# Mutating a minibinder against a Trm112 family protein

The target was a Trm112 family protein from the TACK group.

Target sequence: MRYRLMDVLACPICKSFPLDLHVIREERREAKKVEGIKCELYCGFKRGYISELRDMDCSSCFGIEIEEAVIVCSKCGRWYPVLEGIPRMLPDELRSRKEDEDFISNFRDVLPREVLERGPVGKS

Starting binder sequence: QERLLKLFEKLPPDDAIDLFMAFVSMHPGFSDSALREMIAELRRLFPEEFGSKKFKRTKRYAKKVKKKYKKLIKKKKQ

Predicted structure:
Amino acid sequence: MRYRLMDVLACPICKSFPLDLHVIREERREAKKVEGIKCELYCGFKRGYISELRDMDCSSCFGIEIEEAVIVCSKCGRWYPVLEGIPRMLPDELRSRKEDEDFISNFRDVLPREVLERGPVGKS
Amino acid sequence: QERLLKLFEKLPPDDAIDLFMAFVSMHPGFSDSALREMIAELRRLFPEEFGSKKFKRTKRYAKKVKKKYKKLIKKKKQ
Repeated sequence: MRYRLMDVLACPICKSFPLDLHVIREERREAKKVEGIKCELYCGFKRGYISELRDMDCSSCFGIEIEEAVIVCSKCGRWYPVLEGIPRMLPDELRSRKEDEDFISNFRDVLPREVLERGPVGKS
Repeated sequence: QERLLKLFEKLPPDDAIDLFMAFVSMHPGFSDSALREMIAELRRLFPEEFGSKKFKRTKRYAKKVKKKYKKLIKKKKQ
């Protein structure tokens, strides 16, 4: 997953945008030259609306692949894991409590307080 | 979904794959034919990305989501 995806992701339940991204592990990749390409509304790398940012250099952003992270909806408090570079934006019915507990256990030392306090999203 | 296929044509390969990943997660009720169409379109547009680690992970994840959804629907019918 790249930071640029935060320009298009909304909470699948409450539809809040933008979502909060907390990166756990990222890898630097050889990036294609991406002159003139930028996000439309929200920059996940600078954590700000495009209208409020100046002199953006997206070359560093496009060189980064996010492998592990957590995406947090500040409106409803749900969180969504990024594992193997895939944002797991599953609705509640497909969330597994066991898988959510495993994610929290594996990343407890680096997860934001709000994720630890919310706990597992999956009920079964 | 027809609009998603059109968006793939407008995006760089990595962005199209990311959008595909987001879609399959957010809309897990996609049909088998919809999944095949999305994979075929990504393969047609980005043949050099076919076999990439990112594309293989994405396909595997999409199949897992489909399997989870079918299991959920079966359970509700019982």

All structures and binding effects described here were predicted by computer, and none was measured.

## 1. Lys76 to Asn

The first candidate changed the binder's Lys76 to Asn, which appeared to leave predicted binding unaffected. Lys76, on helix 4, had formed a salt bridge with the target's Glu93, whereas the shorter, neutral Asn found no lasting partner. That bridge was apparently dispensable. The starting design was kept.

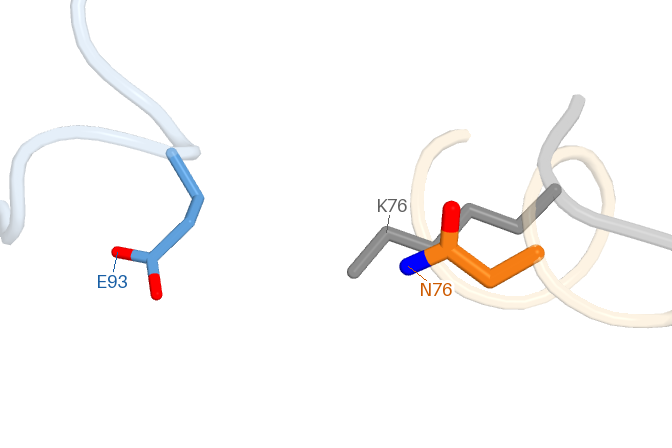
Lys76 to Asn beside the target's Glu93, with the old side chain in gray, the new one in orange and the target residue in blue. Throughout, dashed lines are the polar contacts of just the one model drawn; the discussion ignores those that don't recur across predictions.

## 2. Asp15 to Asn and Tyr61 to Phe

Together, Asp15 to Asn and Tyr61 to Phe seemed to diminish predicted affinity. On helix 2, Asn15 still lay against the target's Arg4 but lacked the charge for Asp's salt bridge. On helix 4, Phe61 preserved the packing against the target's Ile86 and Arg88. The lost bridge was the likelier cause, though neither mutation was tested alone. Both were dropped.

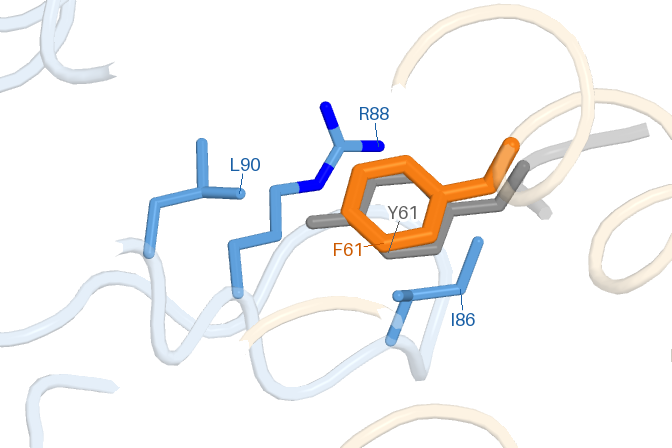
Tyr61 to Phe with the target's Ile86, Arg88 and Leu90.

## 3. Tyr61 to Lys and Leu72 to Phe

The candidate carrying Tyr61 to Lys and Leu72 to Phe was a far weaker predicted binder than the starting design, and was discarded. Tyr61 had rested on the target's Ile86 and Arg88, and Leu72, farther along helix 4, on its Glu93 and Leu94. The mutant could not be placed reliably, so its contacts were unknown. A positive Lys may have been poorly suited to a spot between a hydrophobic side chain and an arginine.

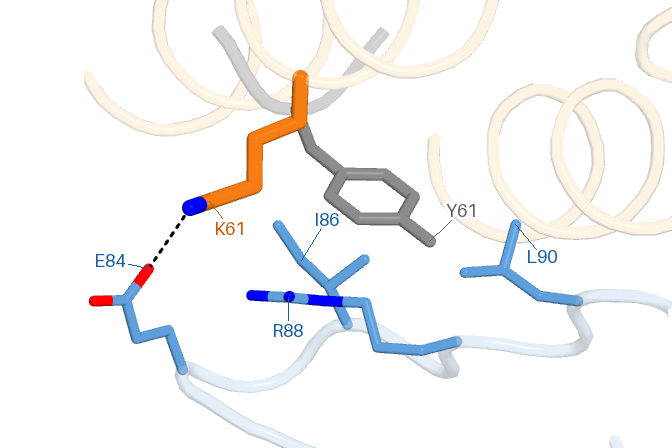
Tyr61 to Lys with the target's Glu84, Ile86, Arg88 and Leu90.

## 4. Ser25 to Tyr and Pro28 to Tyr

Ser25 to Tyr with Pro28 to Tyr was flagged for a large predicted loss of affinity. Ser25, on helix 2, had hydrogen-bonded to the backbone of the target's Pro87 and touched its Met89, while the loop residue Pro28 had met the target's Pro91 and Leu94. No trustworthy bound arrangement emerged, perhaps because two bulky rings could not fit where compact residues had been. Neither was kept.

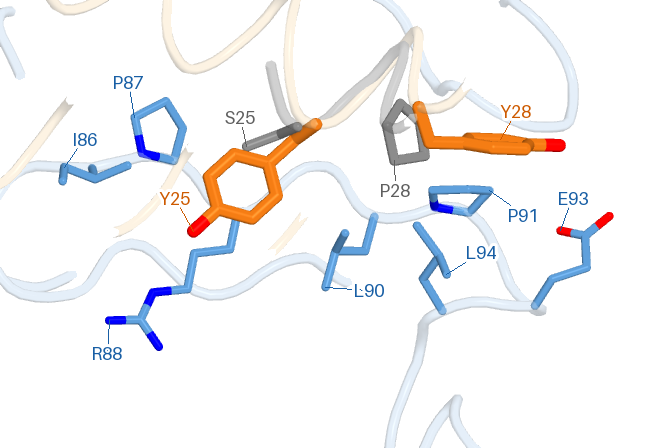
Ser25 to Tyr and Pro28 to Tyr near the target's Pro87, Leu90, Pro91 and Leu94.

## 5. Phe50 to Ala and Lys68 to Arg

Placed in the starting design, Phe50 to Ala and Lys68 to Arg shifted predicted binding favorably. On helix 4, Arg68 retained Lys's salt bridge with the target's Glu99 and also reached its Leu94, adding packing and a backbone hydrogen bond. Position 50, in a loop, had no persistent target contact before or after. Elsewhere, the binder's Pro12 met the target's Ile37, and the binder's Ser25 lost its hydrogen bond. Credit could not be divided between the mutations, and both entered the best design so far.

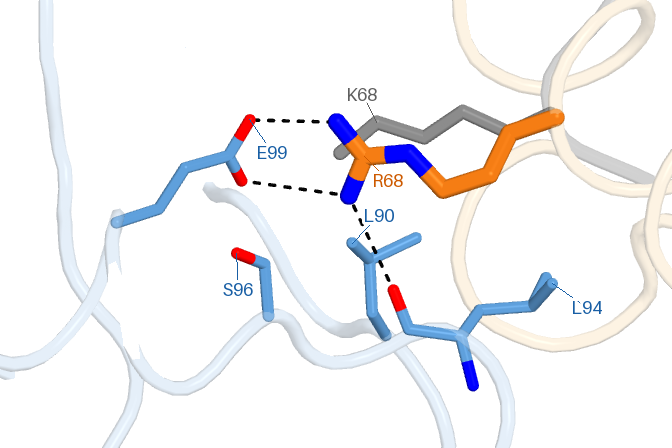
Lys68 to Arg with the target's Leu90, Leu94, Ser96 and Glu99.

## 6. Lys59 to Val

The Lys59 to Val mutation enhanced computed affinity and was carried forward. Neither side chain at this helix 4 position steadily engaged the target. The binder's Ala22 gained contact with the target's Leu5, but the contacts offered no direct explanation for the improvement.

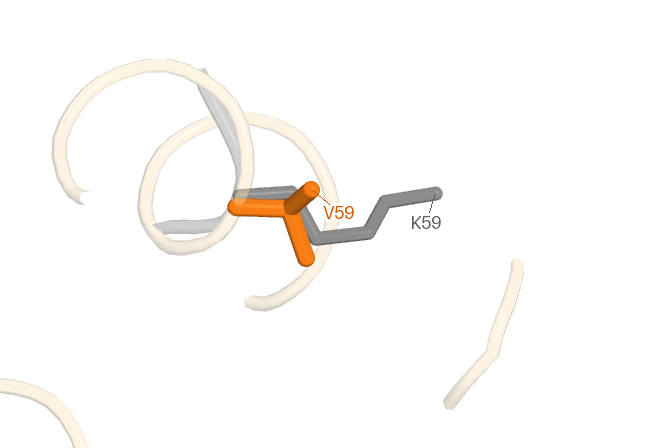
Lys59 to Val, with no target residue near enough to draw.

## 7. Asp14 to Arg

Modeled next was Asp14 to Arg, on helix 2, which appeared to make little difference to predicted binding. Asp14 had formed a salt bridge with the target's Arg2 while sitting near its negative Glu65. Arg reversed the arrangement, pairing with Glu65 but approaching the target's positive Arg2 and Arg29. Either charge brought both attraction and repulsion, which may explain the tie. Asp14 stayed.

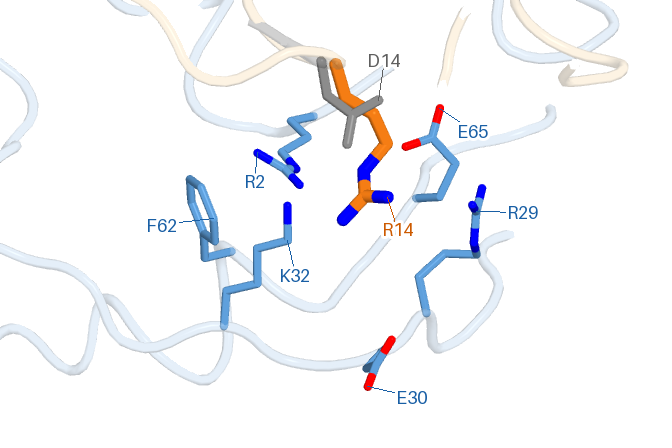
Asp14 to Arg among target residues including Arg2, Arg29 and Glu65.

## 8. Tyr61 to Val

Tyr61 to Val seemed to leave predicted affinity intact. Although much smaller, Val still reached the target's Ile86 and Arg88, and the binder's Arg57 switched its salt bridge from the target's Glu67 to Glu84. Nonpolar packing at position 61 apparently sufficed without an aromatic ring. With nothing gained, Tyr61 remained.

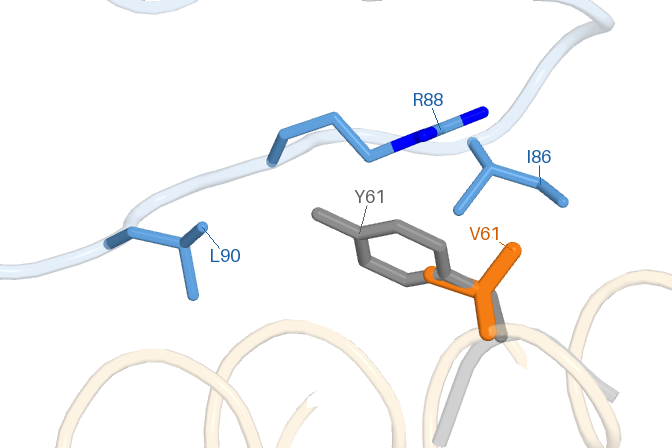
Tyr61 to Val with the target's Ile86, Arg88 and Leu90.

## 9. Asp15 to Gln and Arg68 to Ile

With Asp15 to Gln and Arg68 to Ile, this candidate was a weaker predicted binder than the best design so far. Gln15 touched the target's Ile37 instead of bridging to its Arg4. Ile68 stayed against the target's Leu94 but could supply neither the backbone hydrogen bond nor the salt bridge to its Glu99. Removing these charge pairs plausibly caused the decline, though each mutation's share was unknown. Both were set aside.

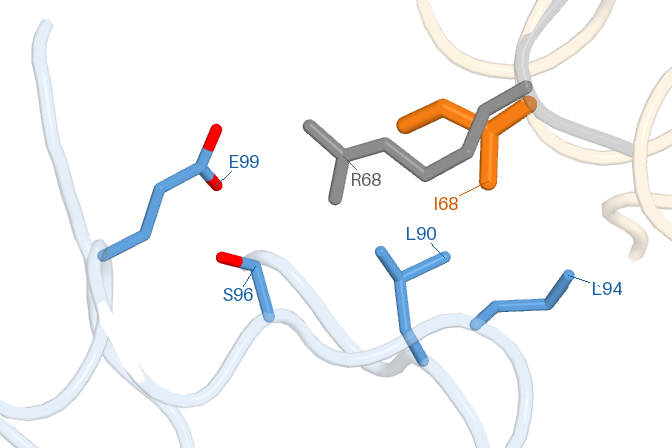
Arg68 to Ile with the target's Leu90, Leu94, Ser96 and Glu99.

## 10. Ser25 to Tyr

Ser25 to Tyr, now alone, was flagged for a predicted drop in affinity. In the best design so far, Ser25 simply touched the target's Met89. Tyr spread across the target's Pro87 through Leu90 and hydrogen-bonded to the Pro87 backbone, yet the binder's Ala22 and Met26 lost contact with the target's Leu5 and Met89, respectively. The ring may have won its contacts by propping its neighbors away. Ser25 was retained.

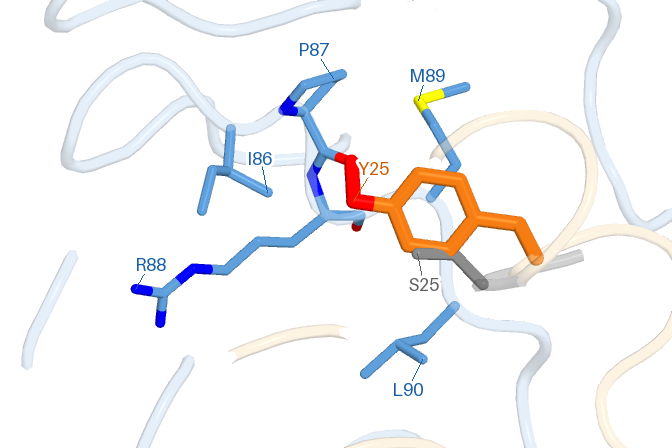
Ser25 to Tyr along the target's Ile86 through Leu90.

## 11. Asp18 to Asn and Lys76 to Arg

Adding Asp18 to Asn and Lys76 to Arg shifted predicted binding sharply for the worse, and neither was adopted. Asp18, on helix 2, had nestled against the target's Met1 and Leu5 and hydrogen-bonded to its Arg2 backbone. Asn kept only the Leu5 contact. Since Arg76 preserved the bridge to the target's Glu93, suspicion fell on position 18, although that mutation was not isolated.

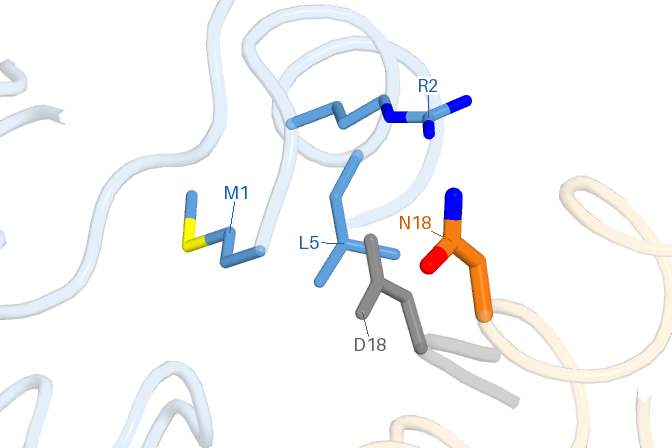
Asp18 to Asn with the target's Met1, Arg2 and Leu5.

## 12. Met21 to Ala and Ala62 to Gly

The Met21 to Ala and Ala62 to Gly mutations enhanced computed affinity. On helix 2, Met21 had leaned on the target's Ile86, whereas Ala21 met its Pro87. The binder's Ser25 gained a hydrogen bond to the target's Met89 backbone and contact with its Leu90. Position 62, on helix 4, had no regular target partner either way. A smaller residue 21 may have let helix 2 settle more snugly, but the gain belonged to the pair, and both were carried forward.

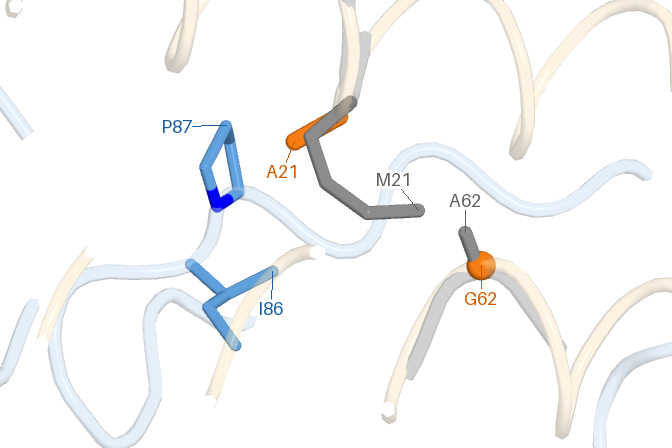
Met21 to Ala and Ala62 to Gly with the target's Ile86 and Pro87.

## 13. Met26 to Ala and Leu72 to Tyr

This candidate combined Met26 to Ala with Leu72 to Tyr, and modeled binding appeared essentially unchanged. Met26, on helix 2, had lain against the target's Leu9, Pro12 and Met89, a patch Ala only grazed. Tyr72 kept Leu's contacts with the target's Glu93 and Leu94. New contacts, including the binder's Pro28 against the target's Pro91, may have offset the lost packing. Neither mutation was kept.

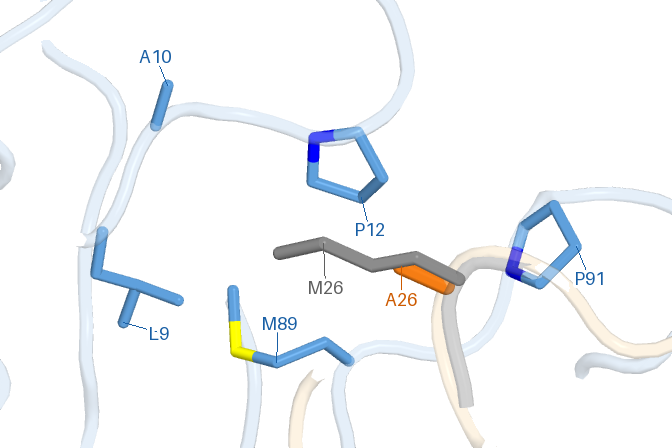
Met26 to Ala with the target's Leu9, Ala10, Pro12, Met89 and Pro91.

## 14. Ser25 to Val

Ser25 to Val seemed to diminish predicted affinity and was dropped. Val touched the target's Arg88, Met89 and Leu90 but had no hydroxyl for the backbone hydrogen bond, and the binder's Ala21 parted from the target's Pro87. Because Tyr had also fared worse despite making a hydrogen bond, excess bulk was the more consistent explanation.

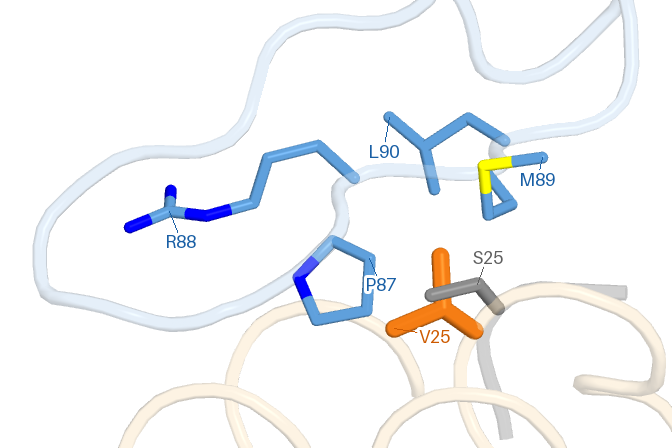
Ser25 to Val along the target's Pro87 through Leu90.

## 15. Leu19 to Val and Ala22 to Met

The candidate with Leu19 to Val and Ala22 to Met, both on helix 2, was predicted to bind about as well as the best design so far. Leu19 had brushed the target's Leu5 and Val8, and Val19 brushed only the former. Met22 replaced Ala's glancing contacts with packing against the target's Val8 and Leu9. The extra hydrophobic contact brought no evident net benefit, and the pair was left out.

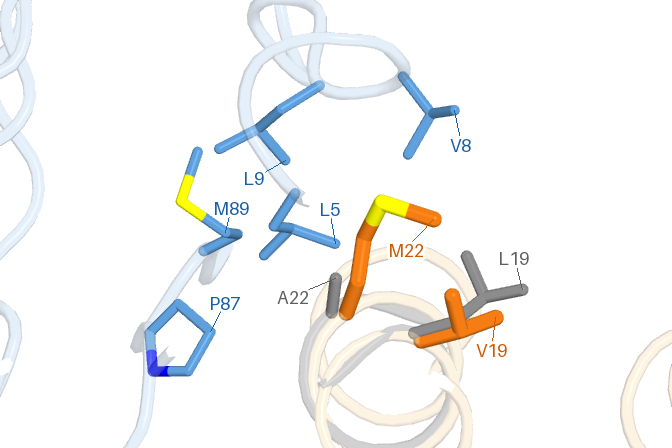
Leu19 to Val and Ala22 to Met near target residues including Leu5, Val8 and Leu9.

## 16. Arg68 to Lys

The Arg68 to Lys reversion was roughly neutral for predicted affinity. Lys gave up the packing and hydrogen bond with the target's Leu94 but kept the bridge to its Glu99. Positive charge therefore seemed to be what mattered, which cautioned against crediting candidate 5's gain to Arg alone. Arg68 stayed in place.

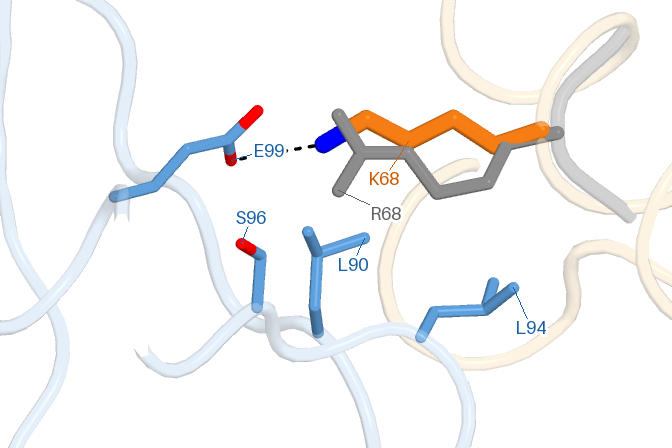
Arg68 to Lys with the target's Leu90, Leu94, Ser96 and Glu99.

## The final design and what the predictions favored

Candidate 12 was the best overall, with far better predicted binding than the start. It carried Met21 to Ala, Phe50 to Ala, Lys59 to Val, Ala62 to Gly and Lys68 to Arg.

Final binder sequence: QERLLKLFEKLPPDDAIDLFAAFVSMHPGFSDSALREMIAELRRLFPEEAGSKKFKRTVRYGKKVKKRYKKLIKKKKQ

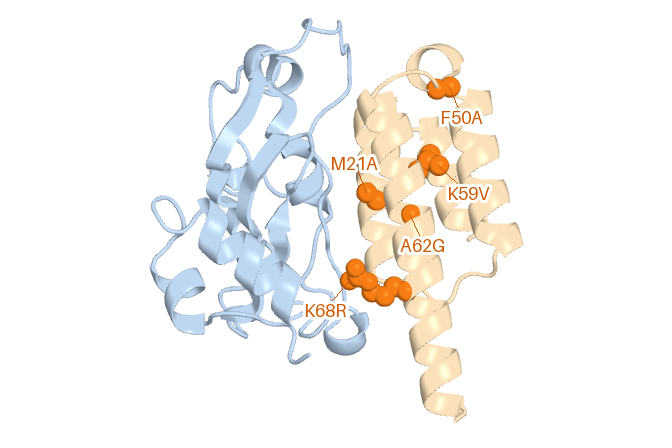
The final complex, with the target in pale blue, the binder in pale orange and the side chains that differ from the start as orange spheres.

Binder helices 2 and 4 carried most of the modeled interface. On helix 2, the predictions favored Asp15 opposite the target's Arg4 and Asp18 against its N-terminus, though the evidence came from paired mutations. Small residues suited the target's Pro87 to Leu90 loop: Ser at binder position 25 and possibly Ala at 21.

On helix 4, the predictions favored a side chain capable of nonpolar packing at 61, such as Tyr or Val, against the target's Ile86 and Arg88, and Arg or Lys at 68 facing its Glu99. Binder positions 14 and 76 tolerated changes in charge. The changes to avoid were a larger residue at 25 and, less certainly, Lys at 61 or loss of the charges at 15, 18 and 68.